# Reading a minibinder's interface with a DUF3846 protein

The starting design is a 90-residue minibinder that lays its first two helices against a DUF3846 domain-containing protein from Micrococcaceae. All structures and binding effects described here are computed predictions, not measurements.

Target sequence: MKQKVLALIVPARISSPIGLEWIGYGLDLRQKLVKGNVGTINGRGWHVFLNDEAEFIPLPLNPRAEVLIREAGLQVEDTISGDAIFLGHASNGEDTCVPEHLLTMAERLFETRLAA

Starting design: NNSASDEEDTPEQIKRKIKRDKSNAKQYLNVIEEFHSQGSSIELLLKLFETFIEIYKSQYNGSVSKIRKKVLKALIKKLKKVQKQYKKLQ

Here is the predicted structure of the unmutated complex.
Amino acid sequence: MKQKVLALIVPARISSPIGLEWIGYGLDLRQKLVKGNVGTINGRGWHVFLNDEAEFIPLPLNPRAEVLIREAGLQVEDTISGDAIFLGHASNGEDTCVPEHLLTMAERLFETRLAA
Amino acid sequence: NNSASDEEDTPEQIKRKIKRDKSNAKQYLNVIEEFHSQGSSIELLLKLFETFIEIYKSQYNGSVSKIRKKVLKALIKKLKKVQKQYKKLQ
Repeated sequence: MKQKVLALIVPARISSPIGLEWIGYGLDLRQKLVKGNVGTINGRGWHVFLNDEAEFIPLPLNPRAEVLIREAGLQVEDTISGDAIFLGHASNGEDTCVPEHLLTMAERLFETRLAA
Repeated sequence: NNSASDEEDTPEQIKRKIKRDKSNAKQYLNVIEEFHSQGSSIELLLKLFETFIEIYKSQYNGSVSKIRKKVLKALIKKLKKVQKQYKKLQ
């Protein structure tokens, strides 16, 4: 029985709203969401899945992900490109549901309500 | 495409980074305009400017190219000027 986790989806295209999605652990599903190979940026208790081919394939900037990552306390020196998927990351190394503090932060920053 | 170290950029790599810097500024301003047209608060718009400016400041501090630094400084100034116009709307 595969377990699902609640992810925060932040599309690069701002006309596409941010949202919540239950996702499984399957690599193919995460590849579909980022439209390519999966890379990660790690925060404290959370991480972000991105398309790791941004160095080789021009992808549009994701300014909402740039803002959220920095407001959550992680200062990345490069731009963030492509769709971004935020998940929780437990101390045992397990992917978990996106932490509530990121959801609250995203709702305030982007002036929206998130519902699964 | 930008996996090379900043210390070892060729002149051609610097030209490509400058072109990307200018293209990114247009994208940042378009994003601000799209949020504004969707009814986003001025507070959100100012936060977006702050983030974009900080990204350029980080790239400015990390570059050893005088030509690129001059371009980044001009782009930061442009973003700050537009940010100031939005600040007057508060």

From the binder's helix 1, Tyr28, Val31 and Phe35 cover target residues including Ile14, Leu61, Pro63 and Arg64. From helix 2, Leu48, Thr51 and Ile55 meet target Glu66 and Val67. Each step mutates the parent sequence, meaning the best design so far, and is judged against it.

## 1. p.Gln59Ile

Binder Gln59, in helix 2, only grazes target Glu77 and Thr79. Can isoleucine make a difference here?

Result: A large predicted gain, and this becomes the parent sequence. Ile59 merely brushes target Glu77 and Asp78, but binder Ile55 now reaches target Val76 and Asp78, and binder Glu50 forms a salt bridge with target Arg70. The benefit may come from how the helix settles.

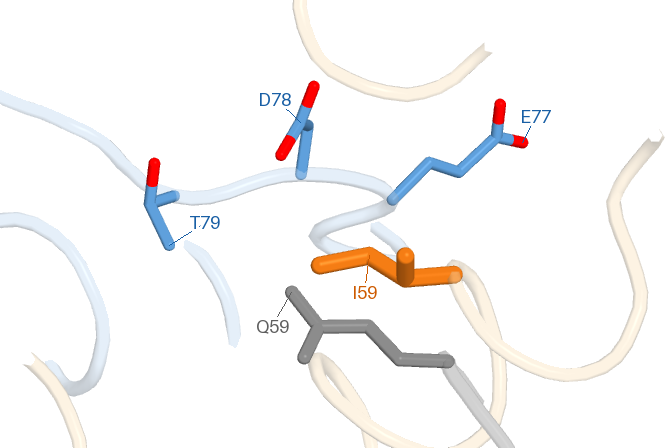
p.Gln59Ile beside target Glu77, Asp78 and Thr79, with the old side chain gray, the new one orange and target residues blue. The close-ups each come from a single predicted structure, whose polar contacts are dashed; only those that persist from model to model count as bonds in the text.

## 2. p.Tyr28Phe

In helix 1, binder Tyr28 rests against target Leu61 and Glu66, hydrogen-bonding to the latter. What happens without its hydroxyl?

Result: The predicted loss is large. Phe28 lies against target Pro63 instead, while helix 2 loses contacts with target Val67, Arg70 and Leu109. In this parent, the hydrogen bond may help position the ring.

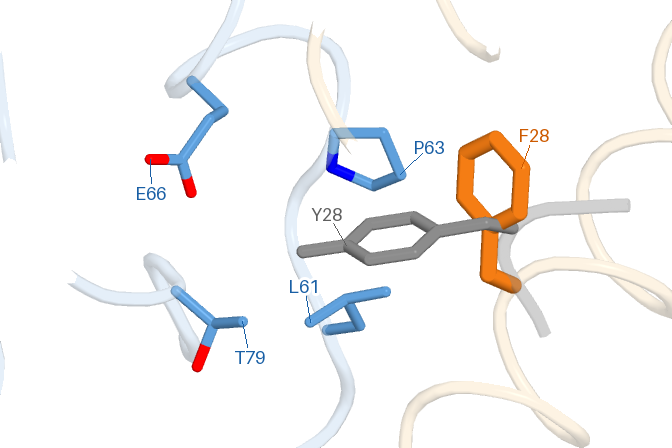
p.Tyr28Phe with target Leu61, Pro63, Glu66 and Thr79.

## 3. p.Phe35Leu

Binder Phe35, further along helix 1, touches target Ile14 and Arg64. How does the smaller leucine compare?

Result: Predicted binding is about the same, and the parent stays. Leu35 keeps only the contact with target Ile14, suggesting that an aromatic ring is dispensable here.

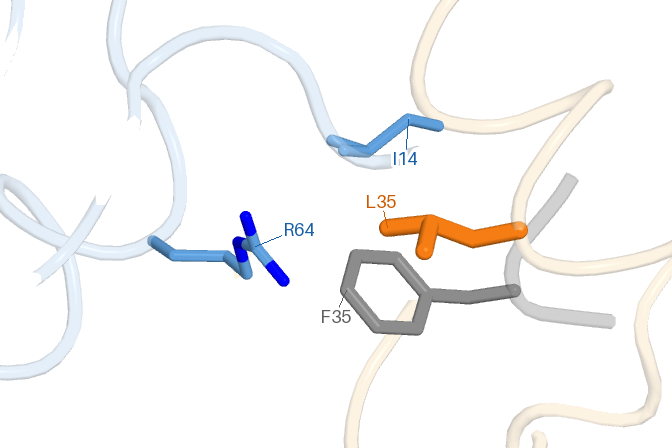
p.Phe35Leu with target Ile14 and Arg64.

## 4. p.Lys47Gln/p.Ile59Val

In helix 2, binder Lys47 forms a salt bridge with target Glu71 but sits near the positive Arg108. Binder Ile59 skims target Glu77 and Asp78. What follows from neutralizing one and shortening the other?

Result: A large predicted loss. Gln47 hydrogen-bonds to target Glu71, Val59 grazes target Glu77, and binder Ser58 lets go of that residue. Valine may support the helix less well, although this step cannot separate the mutations.

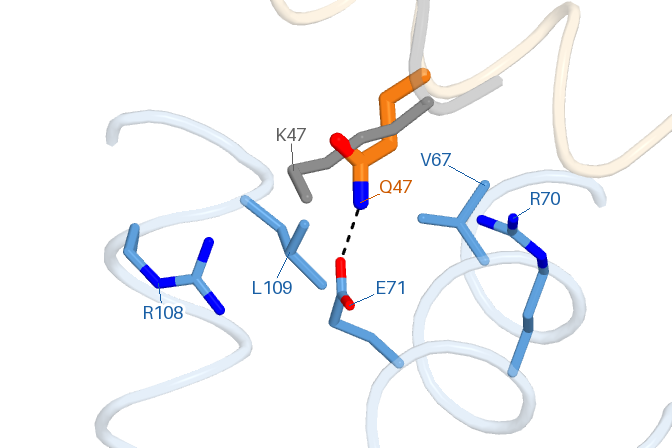
p.Lys47Gln near target Glu71, Arg108 and Leu109.

## 5. p.Glu34His/p.Leu44His

Binder Glu34, in helix 1, leans on target Ile14, and binder Leu44, in helix 2, on target Leu109. How do histidines fare there?

Result: The pair brings a large predicted loss. The binder cannot be placed reliably, so no new contacts can be read. Polar rings may suit these hydrophobic partners poorly, but neither mutation can be singled out.

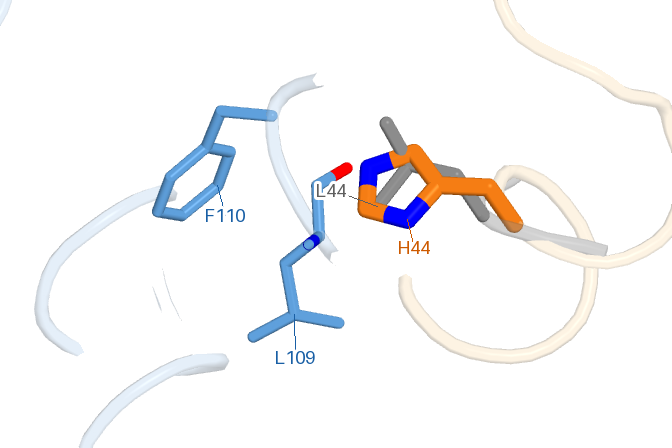
p.Leu44His, overlaid on the parent's pose, with target Leu109 and Phe110.

## 6. p.Leu48Tyr

Binder Leu48, in helix 2, sits against target Val67. What does a bulkier tyrosine do?

Result: The prediction hardly moves, so leucine stays. Tyr48 retains target Val67 and hydrogen-bonds to the backbone of target Leu109. There seems to be room for the ring, without a net reward.

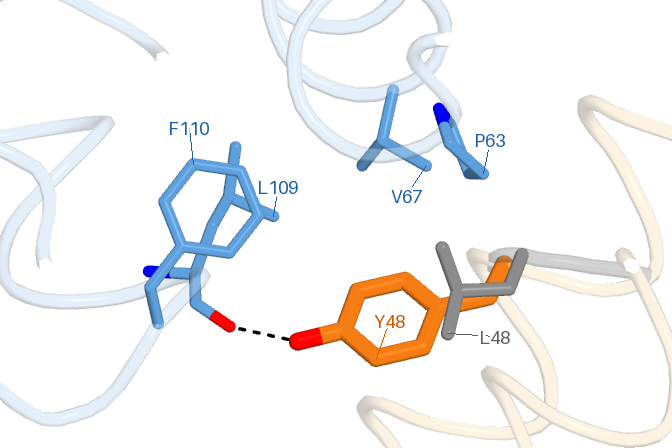
p.Leu48Tyr among target Pro63, Val67, Leu109 and Phe110.

## 7. p.Ile55Leu

Binder Ile55, in helix 2, nestles among target Glu66, Val76, Asp78 and Thr79. Does switching to its isomer matter?

Result: It does, with a large predicted loss. Leu55 touches target Glu77, Asp78 and Thr79 but leaves Glu66 and Val76, and binder Glu50 loses its bridge to target Arg70. Isoleucine's branch near the backbone probably fits this site more closely.

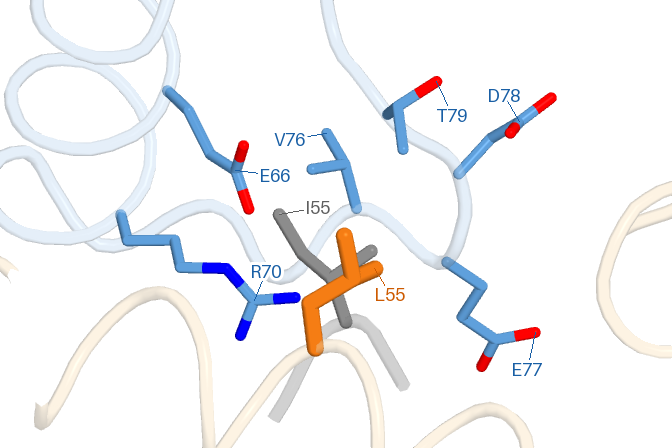
p.Ile55Leu with target Glu66, Arg70 and Val76 through Thr79.

## 8. p.Lys47Leu/p.Gln83Glu

Binder Lys47 pairs with target Glu71, while binder Gln83, in helix 3, makes no lasting target contact. What if the first turns hydrophobic and the second acidic?

Result: No appreciable predicted change, and neither is kept. Leu47 lies against target Val67 and Glu71, and this packing may offset the lost salt bridge. Glu83 stays out of the interface.

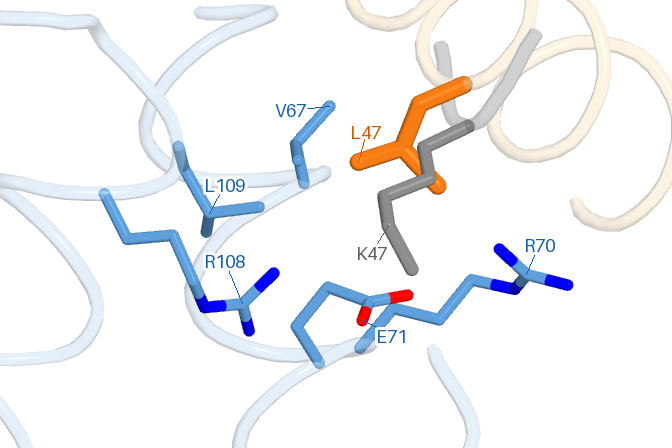
p.Lys47Leu near target Val67, Glu71 and Arg108.

## 9. p.Ser58Asn

Binder Ser58, in helix 2, touches target Glu77 and hydrogen-bonds to its backbone. What comes of asparagine's longer reach?

Result: The variant is predicted to be level with the parent, which stays. Asn58 hydrogen-bonds to target Gln75 and the backbone of target Val76, apparently trading one polar arrangement for an equivalent one.

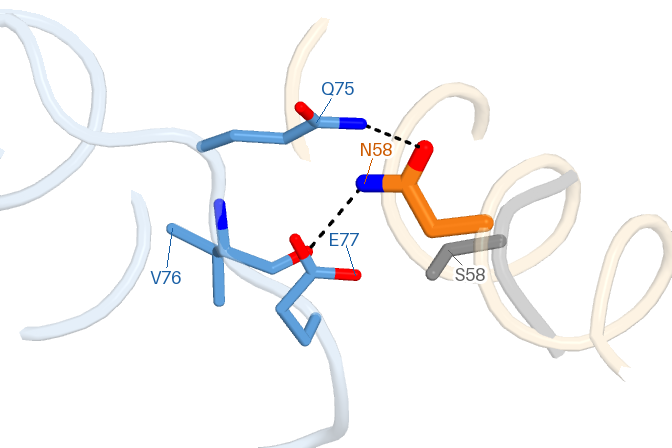
p.Ser58Asn beside target Gln75, Val76 and Glu77.

## 10. p.Ser41Asn/p.Thr51Glu

Binder Ser41, in a loop, lightly touches target Glu111. Binder Thr51, in helix 2, contacts target Glu66, Val67 and Arg70. How are larger polar side chains received?

Result: A large loss is predicted, with no dependable bound arrangement. Glu51 might crowd the target helix and repel its Glu66, though Asn41 could also contribute.

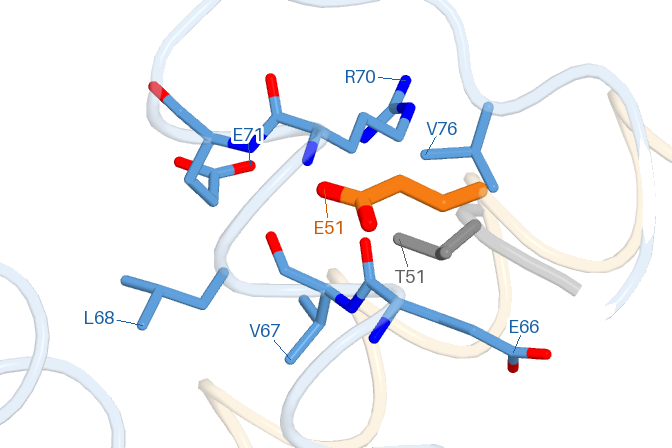
p.Thr51Glu, overlaid on the parent's pose, near target Glu66, Val67, Arg70 and Glu71.

## 11. p.Tyr28Phe/p.Phe52Gln

Binder Tyr28 contacts target Leu61 and Glu66, and binder Phe52, in helix 2, covers target Pro63. What happens when step 2's mutation comes with glutamine at 52?

Result: A predicted gain, and both mutations enter the parent sequence. Phe28 spans target Leu61 and Pro63, Gln52 brushes target Leu61, Glu66 and Thr79, and binder Thr51 gains a hydrogen bond to target Arg70.

Since Phe28 alone gives a large predicted loss in the same parent, context matters. Perhaps two phenylalanines compete for space over target Pro63, and glutamine relieves the crowding. Gln52 is untested alone.

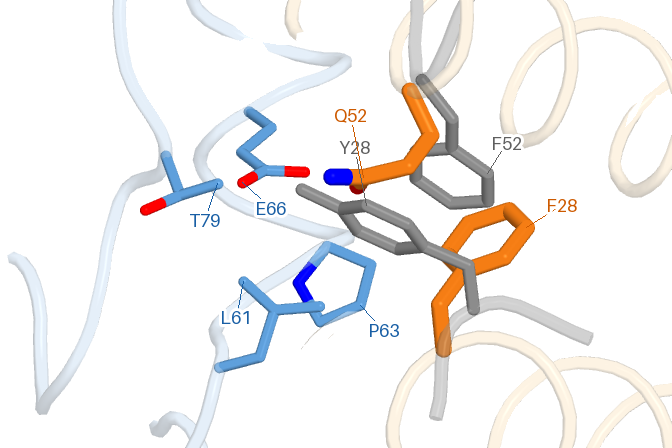
p.Tyr28Phe/p.Phe52Gln with target Leu61, Pro63, Glu66 and Thr79.

## 12. p.Ser3Arg

Ser3, in the binder's opening loop, hydrogen-bonds to target Asp78 through both backbone and side chain. How does a positive charge fare here?

Result: Neither gain nor loss is predicted, and serine stays. Arg3 only skims target Ile41 and Asp78, so this possibly flexible end may contribute little.

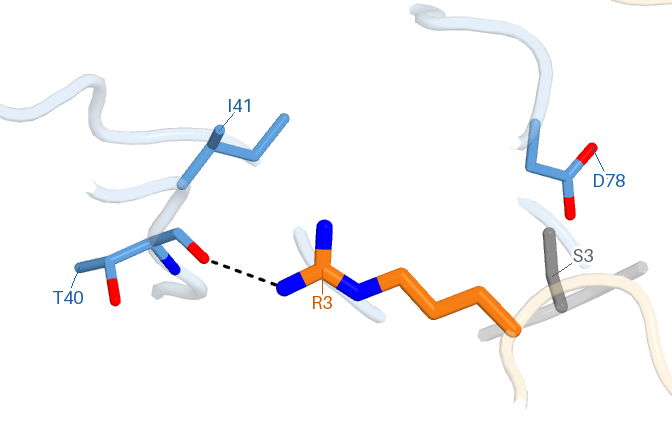
p.Ser3Arg near target Thr40, Ile41 and Asp78, with the parent overlaid on the new pose.

## 13. p.Ser3His/p.Leu48Tyr

Binder Ser3 holds target Asp78, and binder Leu48 now touches target Pro63 and Val67. What do rings at both positions bring?

Result: Essentially no predicted change, so the parent stands. His3 keeps the backbone hydrogen bond, and Tyr48 adds target Arg64 and Phe110. Lost contacts, including binder Leu44's with target Phe110, may cancel the additions.

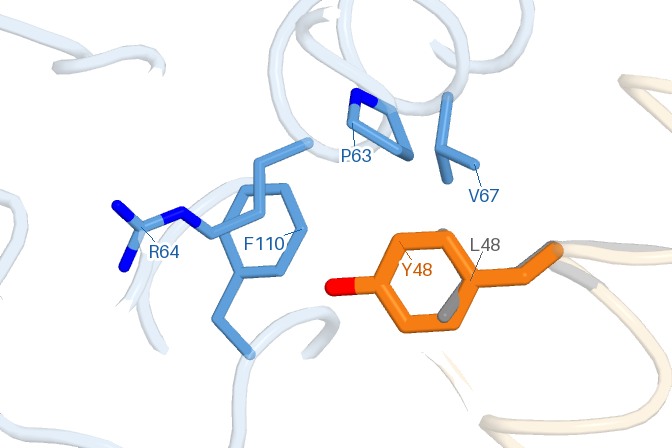
p.Leu48Tyr among target Pro63, Arg64, Val67 and Phe110.

## 14. p.His36Phe

Binder His36, in helix 1, has no consistent partner on the target. Does phenylalanine alter anything?

Result: Predicted binding holds steady, and histidine is retained. Phe36 finds no partner either, which likely explains the outcome.

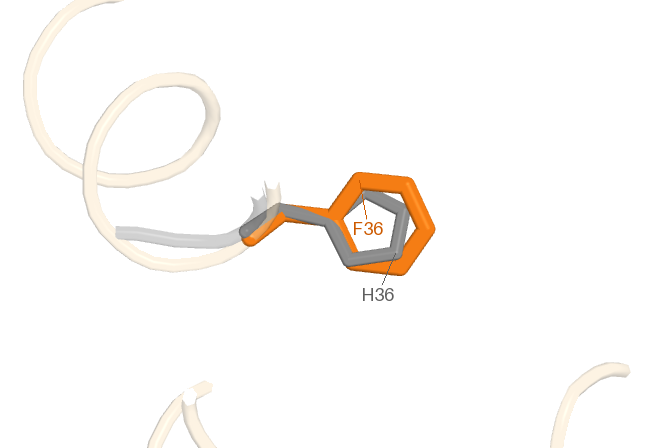
p.His36Phe, with no target residue near enough to show.

## 15. p.Lys47Leu

Binder Lys47 bridges to target Glu71 and now touches target Leu109. What does leucine do on its own?

Result: A predicted tie, leaving the parent in place. Leu47 again meets target Val67 and Glu71, supporting the idea that packing can replace this charge pair.

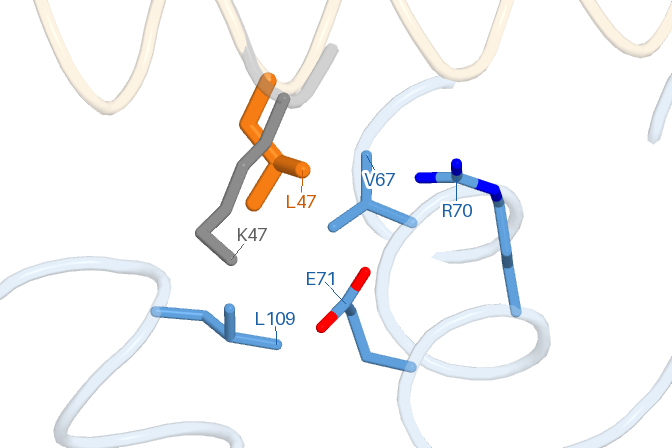
p.Lys47Leu with target Val67, Arg70, Glu71 and Leu109.

## 16. p.Leu44Ala

Binder Leu44 now rests on target Phe110. What follows from trimming it to alanine?

Result: Little changes in the prediction, and the mutation is not kept. Ala44 just reaches target Leu109 and Glu111, so bulk here appears unnecessary.

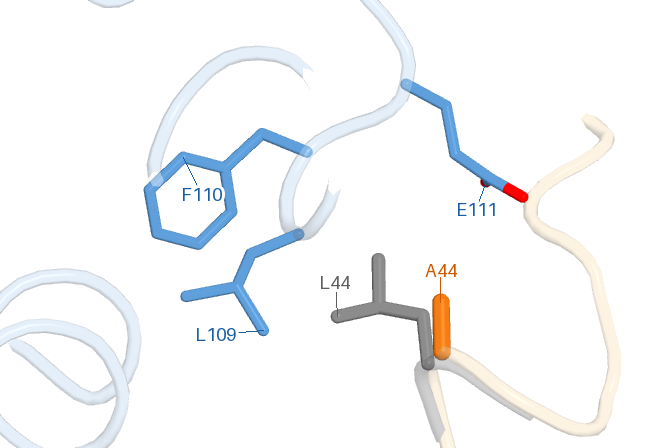
p.Leu44Ala beside target Leu109, Phe110 and Glu111.

## What this target wants from a binder

The best design comes from step 11 and carries p.Tyr28Phe/p.Phe52Gln/p.Gln59Ile, a large predicted gain over the start.

Final design: NNSASDEEDTPEQIKRKIKRDKSNAKQFLNVIEEFHSQGSSIELLLKLFETQIEIYKSIYNGSVSKIRKKVLKALIKKLKKVQKQYKKLQ

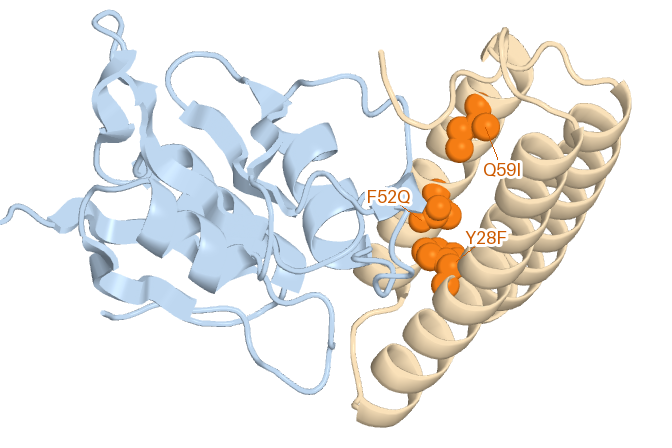
The final complex, with the target pale blue, the binder pale orange and side chains that differ from the start as orange spheres.

The predictions favor a hydrophobic face on helix 1, where binder Phe28, Val31 and Phe35 cover target Ile14, Leu61 and Pro63. Phe28 is favored alongside polar Gln52 and disfavored alongside Phe52. On helix 2, they favor isoleucine at 55 and 59, facing the target loop from Val76 to Thr79. Binder Leu48 and Thr51 sit on target Val67, while the acidic binder residues Glu50 and Glu54 pair with target Arg70.

There is latitude elsewhere: binder Leu35, Ala44, Leu47, Tyr48 and Asn58 each leave predicted binding about level. The predictions argue against leucine at 55 and against the pairs Gln47/Val59, His34/His44 and Asn41/Glu51. Overall, they favor side chains shaped to suit both the target and their own neighbors, and an added contact does not by itself promise a gain.